# Nanobody Design Against a Nucleotidyltransferase Domain

A tryptophan set in a helix is the most distinctive residue of this site on a polymerase beta nucleotidyltransferase domain-containing protein from the Parcubacteria group. The binder is a nanobody, numbered sequentially along its chain rather than by an antibody scheme. Every structure and outcome here is computed, and none has been measured.

Target sequence: MSKDKVKKIVCSYAAELKKSNFPFASIFWFGSTAKGLANKFSDIDVAIFSDKLRRFENSSALWMAGSNVDGRIEPHGFTVADFNDKNNPMVNEIKKTGIRIV

Starting nanobody: QVKLEESGGGLVQAGGSLRLSCAASGSTSSIYKMGWFRQAPGKEREFVADITLRSGRTYYADSVKGRFTIYRDNYKNTVYLQMNSLKPEDTAVYYCNAFDVDEGRKYWGQGTQVTVSS

The target's Trp63 shares a helical surface with Phe56, Ser60, Met64 and Ser67. Loops supply Lys40, Phe41, Asp43, Asp70, Gly71 and Arg72, and a strand adds Ile73 and Glu74. In the starting model, the nanobody's framework lies against the helical part, while its binding loops, CDR1, CDR2 and CDR3, mostly meet the target's loops and strand. Each round makes replacements in the best design so far, called the incumbent.

Round 1. I31L in CDR1 and V101Y in CDR3 together bring a predicted loss. In the incumbent, Ile31 only grazes the target's Phe41, while Val101 nestles against target Lys40, Phe41 and Arg72. The variant cannot be placed reliably, so there are no new contacts to read. Tyrosine may be too bulky for the valine's space, but the effects of the replacements cannot be separated. Both are dropped.

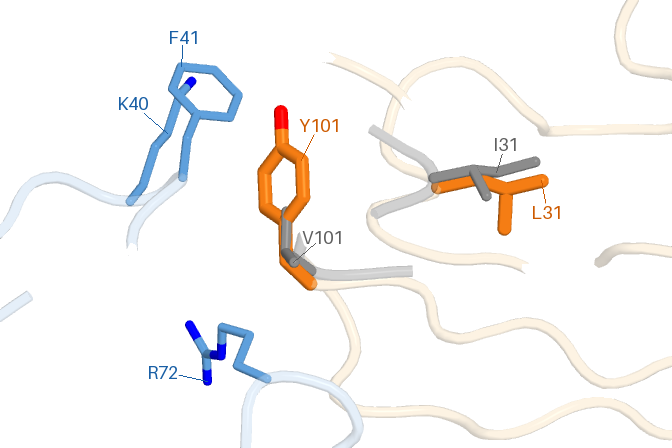
I31L and V101Y near target Lys40, Phe41 and Arg72, with old side chains in gray, new ones in orange and target residues in blue. Each close-up shows one of several predicted models, with close polar atoms joined by dashes; the discussion ignores those that don't recur across predictions.

Round 2. K33T in CDR1 and T52R in CDR2 are predicted to be helpful, and the pair is carried forward. The binder's Lys33 gives up its hydrogen bond to the backbone of target Gly71, which Thr33 hardly reaches. Where Thr52 has no consistent partner, Arg52 forms a salt bridge with target Asp43 and hydrogen bonds to the backbone of Gly71 and Ile73. Arginine suits such a spot because its charged tip donates hydrogen bonds in several directions. Elsewhere, binder Tyr32 and Phe47 gain hydrogen bonds, and Tyr59 loses its bond to target Trp63. This round alone cannot divide the credit.

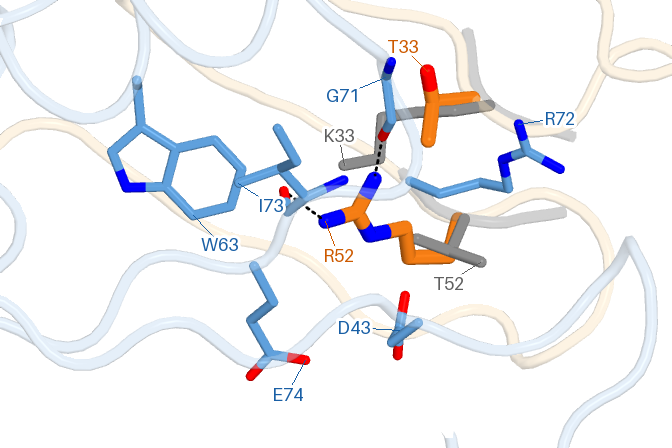
K33T and T52R with target Asp43, Gly71, Arg72 and Ile73.

Round 3. D102E in CDR3 is predicted to make no real difference. Aspartate and glutamate each form a salt bridge with the target's Lys40, whose flexible side chain can presumably meet an acid of either length. The incumbent keeps Asp102.

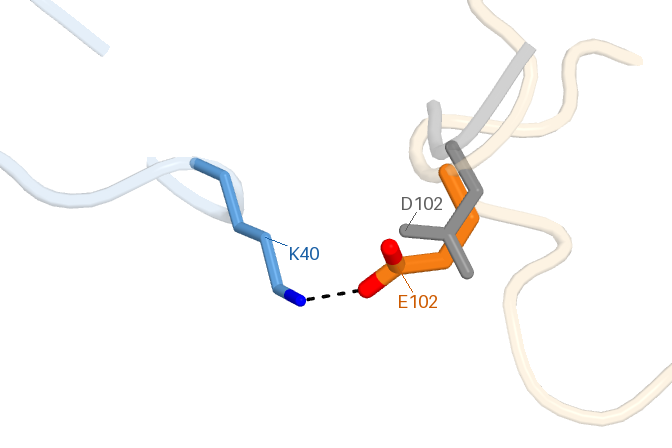
D102E beside target Lys40.

Round 4. Y32A in CDR1 yields a predicted gain and joins the incumbent. The binder's Tyr32 looks well employed, resting on target Phe41 and Arg72 and hydrogen bonding to the Asp43 side chain and the backbone of Phe41 and Asp43. Ala32 retains only a faint touch on Phe41 and Arg72. However, binder Arg52 now presses against target Asp43 and adds a hydrogen bond to the backbone of Arg72. Removing the ring may let the arginine settle, so a residue's own contacts can be a poor guide to its worth.

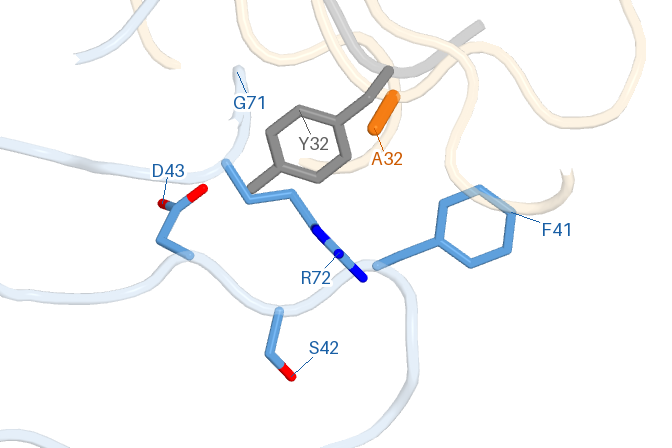
Y32A among target Phe41, Ser42, Asp43, Gly71 and Arg72.

Round 5. With R52V in CDR2 comes a large predicted loss. The incumbent's Arg52 links target Asp43 to the backbone of Gly71, Arg72 and Ile73, whereas the valine variant has no dependable docking. A short, uncharged hydrocarbon can supply neither the salt bridge nor the hydrogen bonds, which probably explains the result. Arg52 stays.

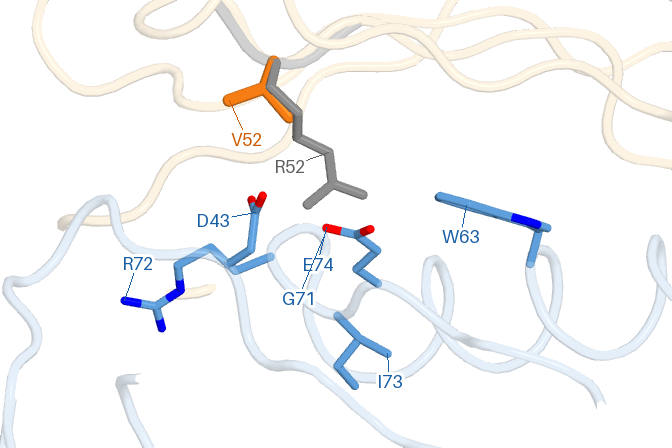
R52V, laid onto the earlier design's pose, with target Asp43, Gly71, Arg72 and Ile73.

Round 6. R52I is predicted to be very harmful and is discarded. The model again fails to settle on a position for the nanobody. Isoleucine offers more hydrophobic surface than valine, but that seems no substitute for arginine's polar contacts with the target's acid and backbone.

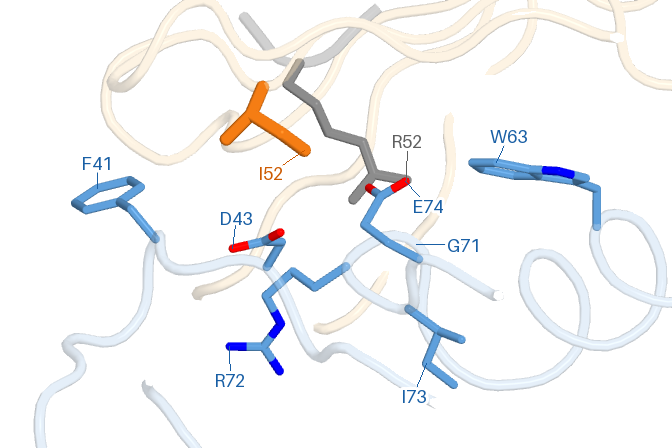
R52I near target Phe41, Asp43, Gly71, Arg72 and Ile73.

Round 7. R52Q produces a large predicted loss, leaving the incumbent in place. The binder's Gln52 lies against target Asp43 and hydrogen bonds to it, but the salt bridge and the bonds to the target backbone are gone. Polarity alone appears insufficient, since glutamine is neutral and shorter than arginine.

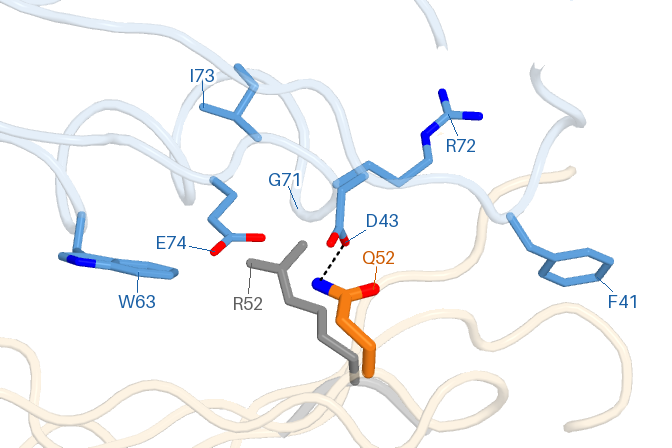
R52Q facing target Asp43, Gly71, Arg72 and Ile73.

Round 8. F99Y in CDR3 is predicted to be harmless, with no gain. Either ring covers the target's Asp70, Gly71 and Arg72, and the tyrosine hydroxyl adds a hydrogen bond to Asp70. That bond may only repay the cost of taking both groups away from water. Phe99 remains.

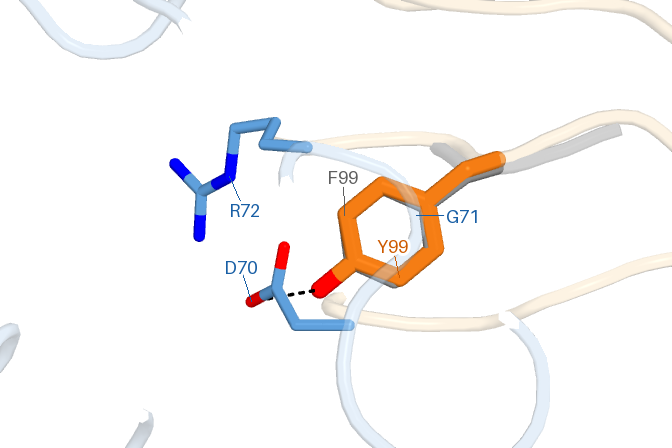
F99Y against target Asp70, Gly71 and Arg72.

Round 9. Pairing S30W in CDR1 with R52I in CDR2 gives a large predicted loss, and neither is kept. The incumbent's Ser30 merely brushes target Phe41, while its Arg52 holds target Asp43 and the nearby backbone. The variant has no trustworthy placement. Because R52I fares similarly alone, all we learn about the tryptophan is that it does not rescue the design.

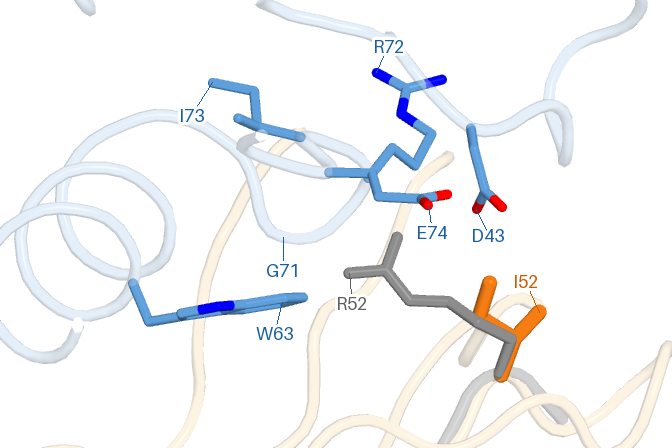
R52I, overlaid on the earlier design's pose, near target Asp43, Gly71, Arg72 and Ile73.

Round 10. A32Y and R52V together are predicted to be strongly harmful. The binder's restored Tyr32 recovers its hydrogen bonds to target Phe41 and Asp43 and lies against Phe41, Ser42 and Arg72, but Val52 scarcely meets Asp43. Binder Phe47 also loses its packing with target Ser60, as does binder Asp50 with Trp63. The tyrosine's contacts apparently cannot make up for the arginine's, and the incumbent retains Ala32 and Arg52.

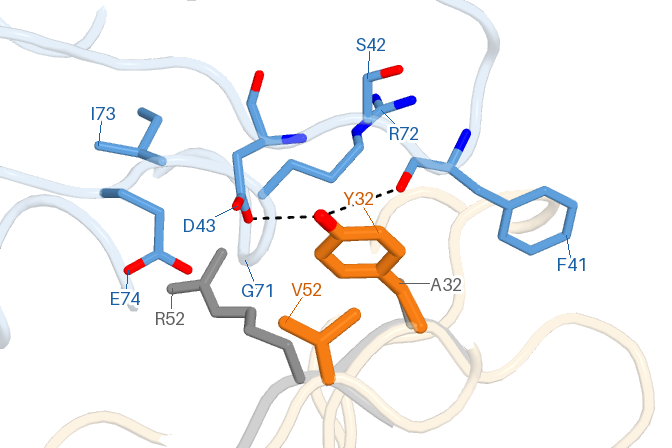
A32Y and R52V with target Phe41, Ser42, Asp43 and Arg72.

Round 11. R52Y leads to a large predicted loss and is set aside. The binder's Tyr52 reaches target Asp43 and Arg72, resting on both and hydrogen bonding to the Arg72 backbone. It lacks the salt bridge and the bonds to Gly71 and Ile73, and binder Phe47 no longer packs against target Ser60. Size and a hydroxyl seem unable to stand in for a positive charge with several donors.

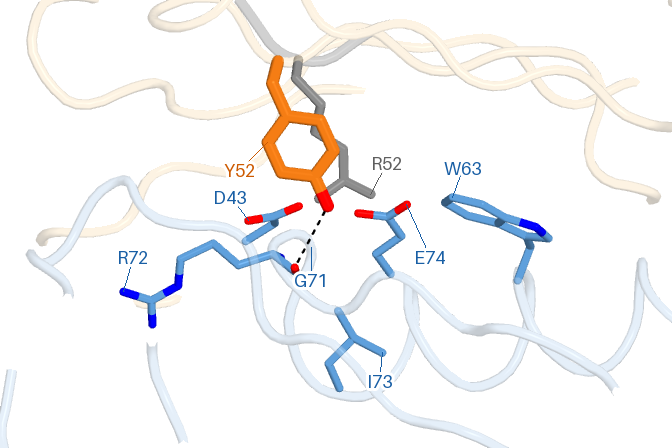
R52Y beside target Asp43, Gly71, Arg72 and Ile73.

Round 12. R52A and R57H, both in CDR2, are predicted to be harmful, so both arginines stay. In the incumbent, Arg52 pairs with target Asp43 and Arg57 with target Glu74. Ala52 and His57 form neither salt bridge and only skim Asp43, although binder Tyr59 picks up a hydrogen bond to it. The setback is milder than with the other replacements of Arg52, for reasons the contacts leave unclear, and the effect of R57H alone is unknown.

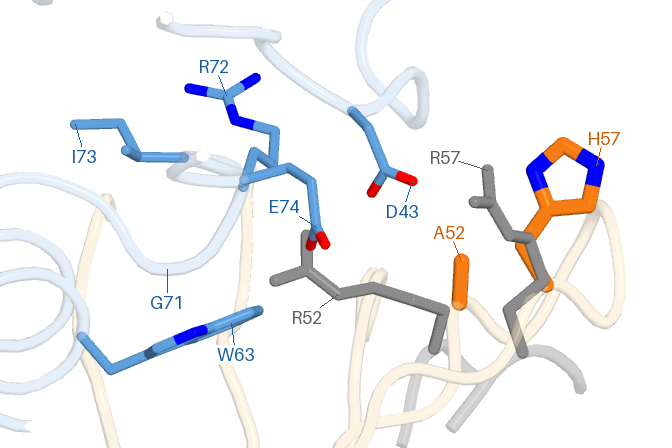
R52A and R57H near target Asp43, Arg72 and Glu74.

Round 13. K106T in CDR3 brings a predicted gain and becomes part of the incumbent. The binder's Lys106 hydrogen bonds to target Ser67 and Asn68 in the starting model, but by now it is only marginally in touch with them. Thr106 bonds to the Ser67 backbone, and binder Asn97 gains a hydrogen bond to the same serine. A short polar side chain probably fits this helix more closely than a long, mobile lysine.

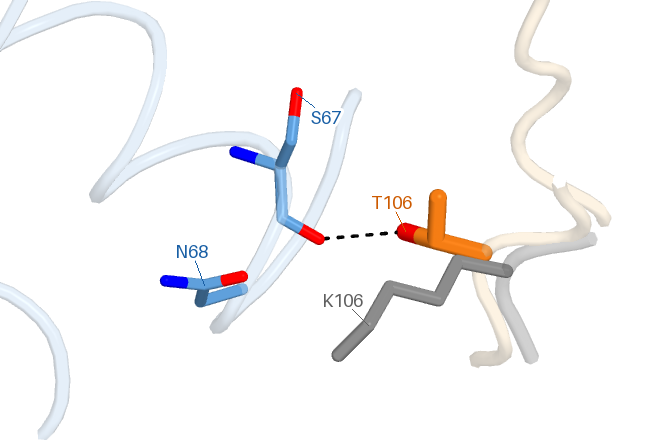
K106T next to target Ser67 and Asn68.

Round 14. R54Y in CDR2 leaves predicted binding essentially unchanged. Both side chains lean on the target's Phe41, which suggests that this contact depends on a broad surface more than on charge. The incumbent keeps Arg54.

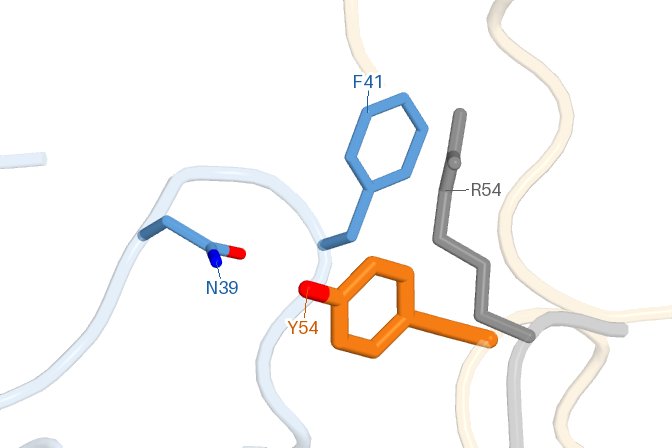
R54Y with target Asn39 and Phe41.

Round 15. For D50E in CDR2, the prediction is neutral. Either acid sits against the target's Trp63, though with glutamate the binder's Arg52 loses its hydrogen bond to the backbone of target Gly71. The arginine's network can apparently spare that bond while the rest holds. Asp50 is retained.

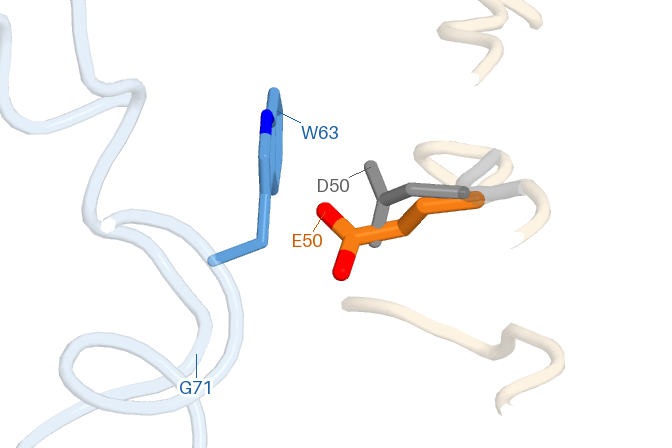
D50E beside target Trp63 and Gly71.

Round 16. F99L in CDR3 is predicted to be harmful and is not adopted. Leucine still touches the target's Asp70, Gly71 and Arg72, so the visible changes lie elsewhere. Binder Asn97 and Thr106 lose their hydrogen bonds to target Ser67, and framework Phe37 comes away from target Trp63. The flat aromatic ring may help seat CDR3 and its neighbours in a way that a smaller, branched side chain cannot.

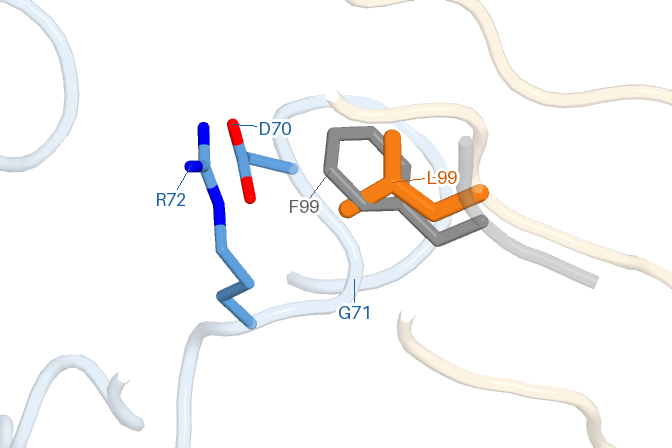
F99L against target Asp70, Gly71 and Arg72.

Round 17. F99Y, now tried alongside Thr106, gives neither a predicted gain nor a loss. Tyrosine again preserves the packing on target Asp70, Gly71 and Arg72 and adds a hydrogen bond to Asp70. Taken with the leucine result, this suggests that the ring matters and the hydroxyl is optional. Phe99 stays.

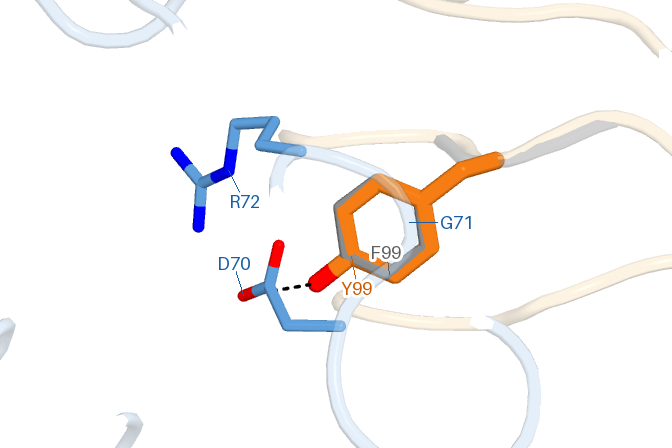
F99Y near target Asp70, Gly71 and Arg72.

Round 18. R52V, repeated on the current incumbent, is predicted to be severely harmful and is rejected. With the arginine's links to target Asp43 and the Gly71 to Ile73 backbone removed, no reliable complex emerges. Thr106 evidently does not compensate.

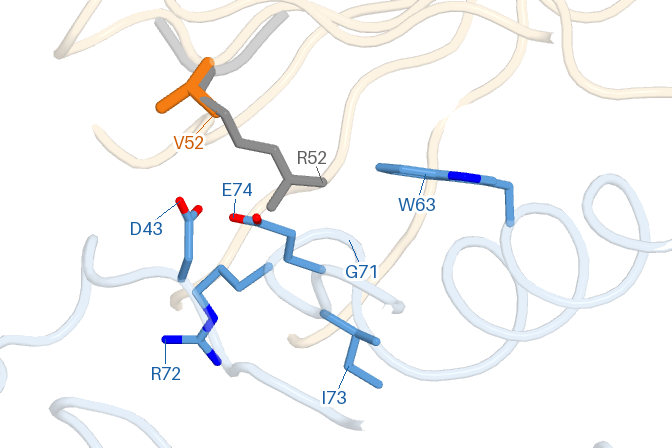
R52V, superimposed on the earlier design's pose, with target Asp43, Gly71, Arg72 and Ile73.

The best design overall comes from round 13 and carries Y32A, K33T, T52R and K106T. It represents a large predicted gain over the start, and its interface is modelled with confidence.

Final nanobody: QVKLEESGGGLVQAGGSLRLSCAASGSTSSIATMGWFRQAPGKEREFVADIRLRSGRTYYADSVKGRFTIYRDNYKNTVYLQMNSLKPEDTAVYYCNAFDVDEGRTYWGQGTQVTVSS

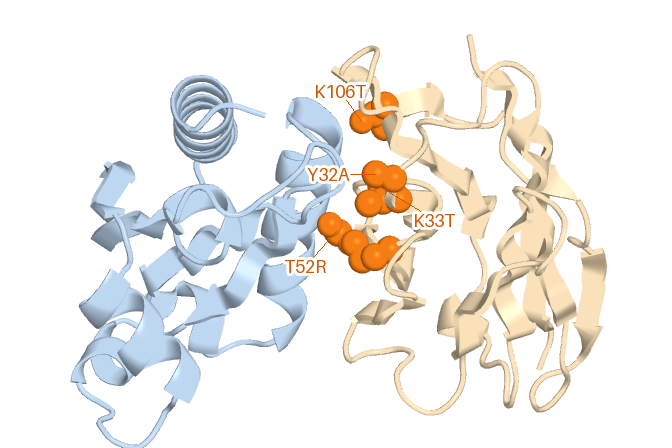
The whole final complex, with the target in pale blue, the binder in pale orange and side chains that differ from the start as orange spheres.

Above all, the predictions favor arginine at binder position 52, where a long, positively charged side chain can join target Asp43 to the backbone from Gly71 to Ile73. They prefer alanine to tyrosine at position 32, probably to give that arginine room. They also favor an aromatic ring at position 99 over the target's Asp70 to Arg72 loop, and threonine over lysine at position 106 beside target Ser67. Binder Thr33 is carried along without a test of its own.

Around this core, the nanobody's framework Phe37 and Phe47 cover target Trp63 and its Arg57 pairs with target Glu74, though none is varied alone. The predictions accept either acid at binder position 102, facing target Lys40, and at position 50, against Trp63. Arginine or tyrosine serves at position 54, on target Phe41.

They disfavor trading binder Arg52 for a hydrophobic, aromatic or neutral polar residue, and putting leucine in place of Phe99. The combination of Leu31 and Tyr101 is also predicted to be harmful. An added hydrogen bond does not by itself promise a predicted gain, so each replacement is best judged together with its effect on neighbouring contacts.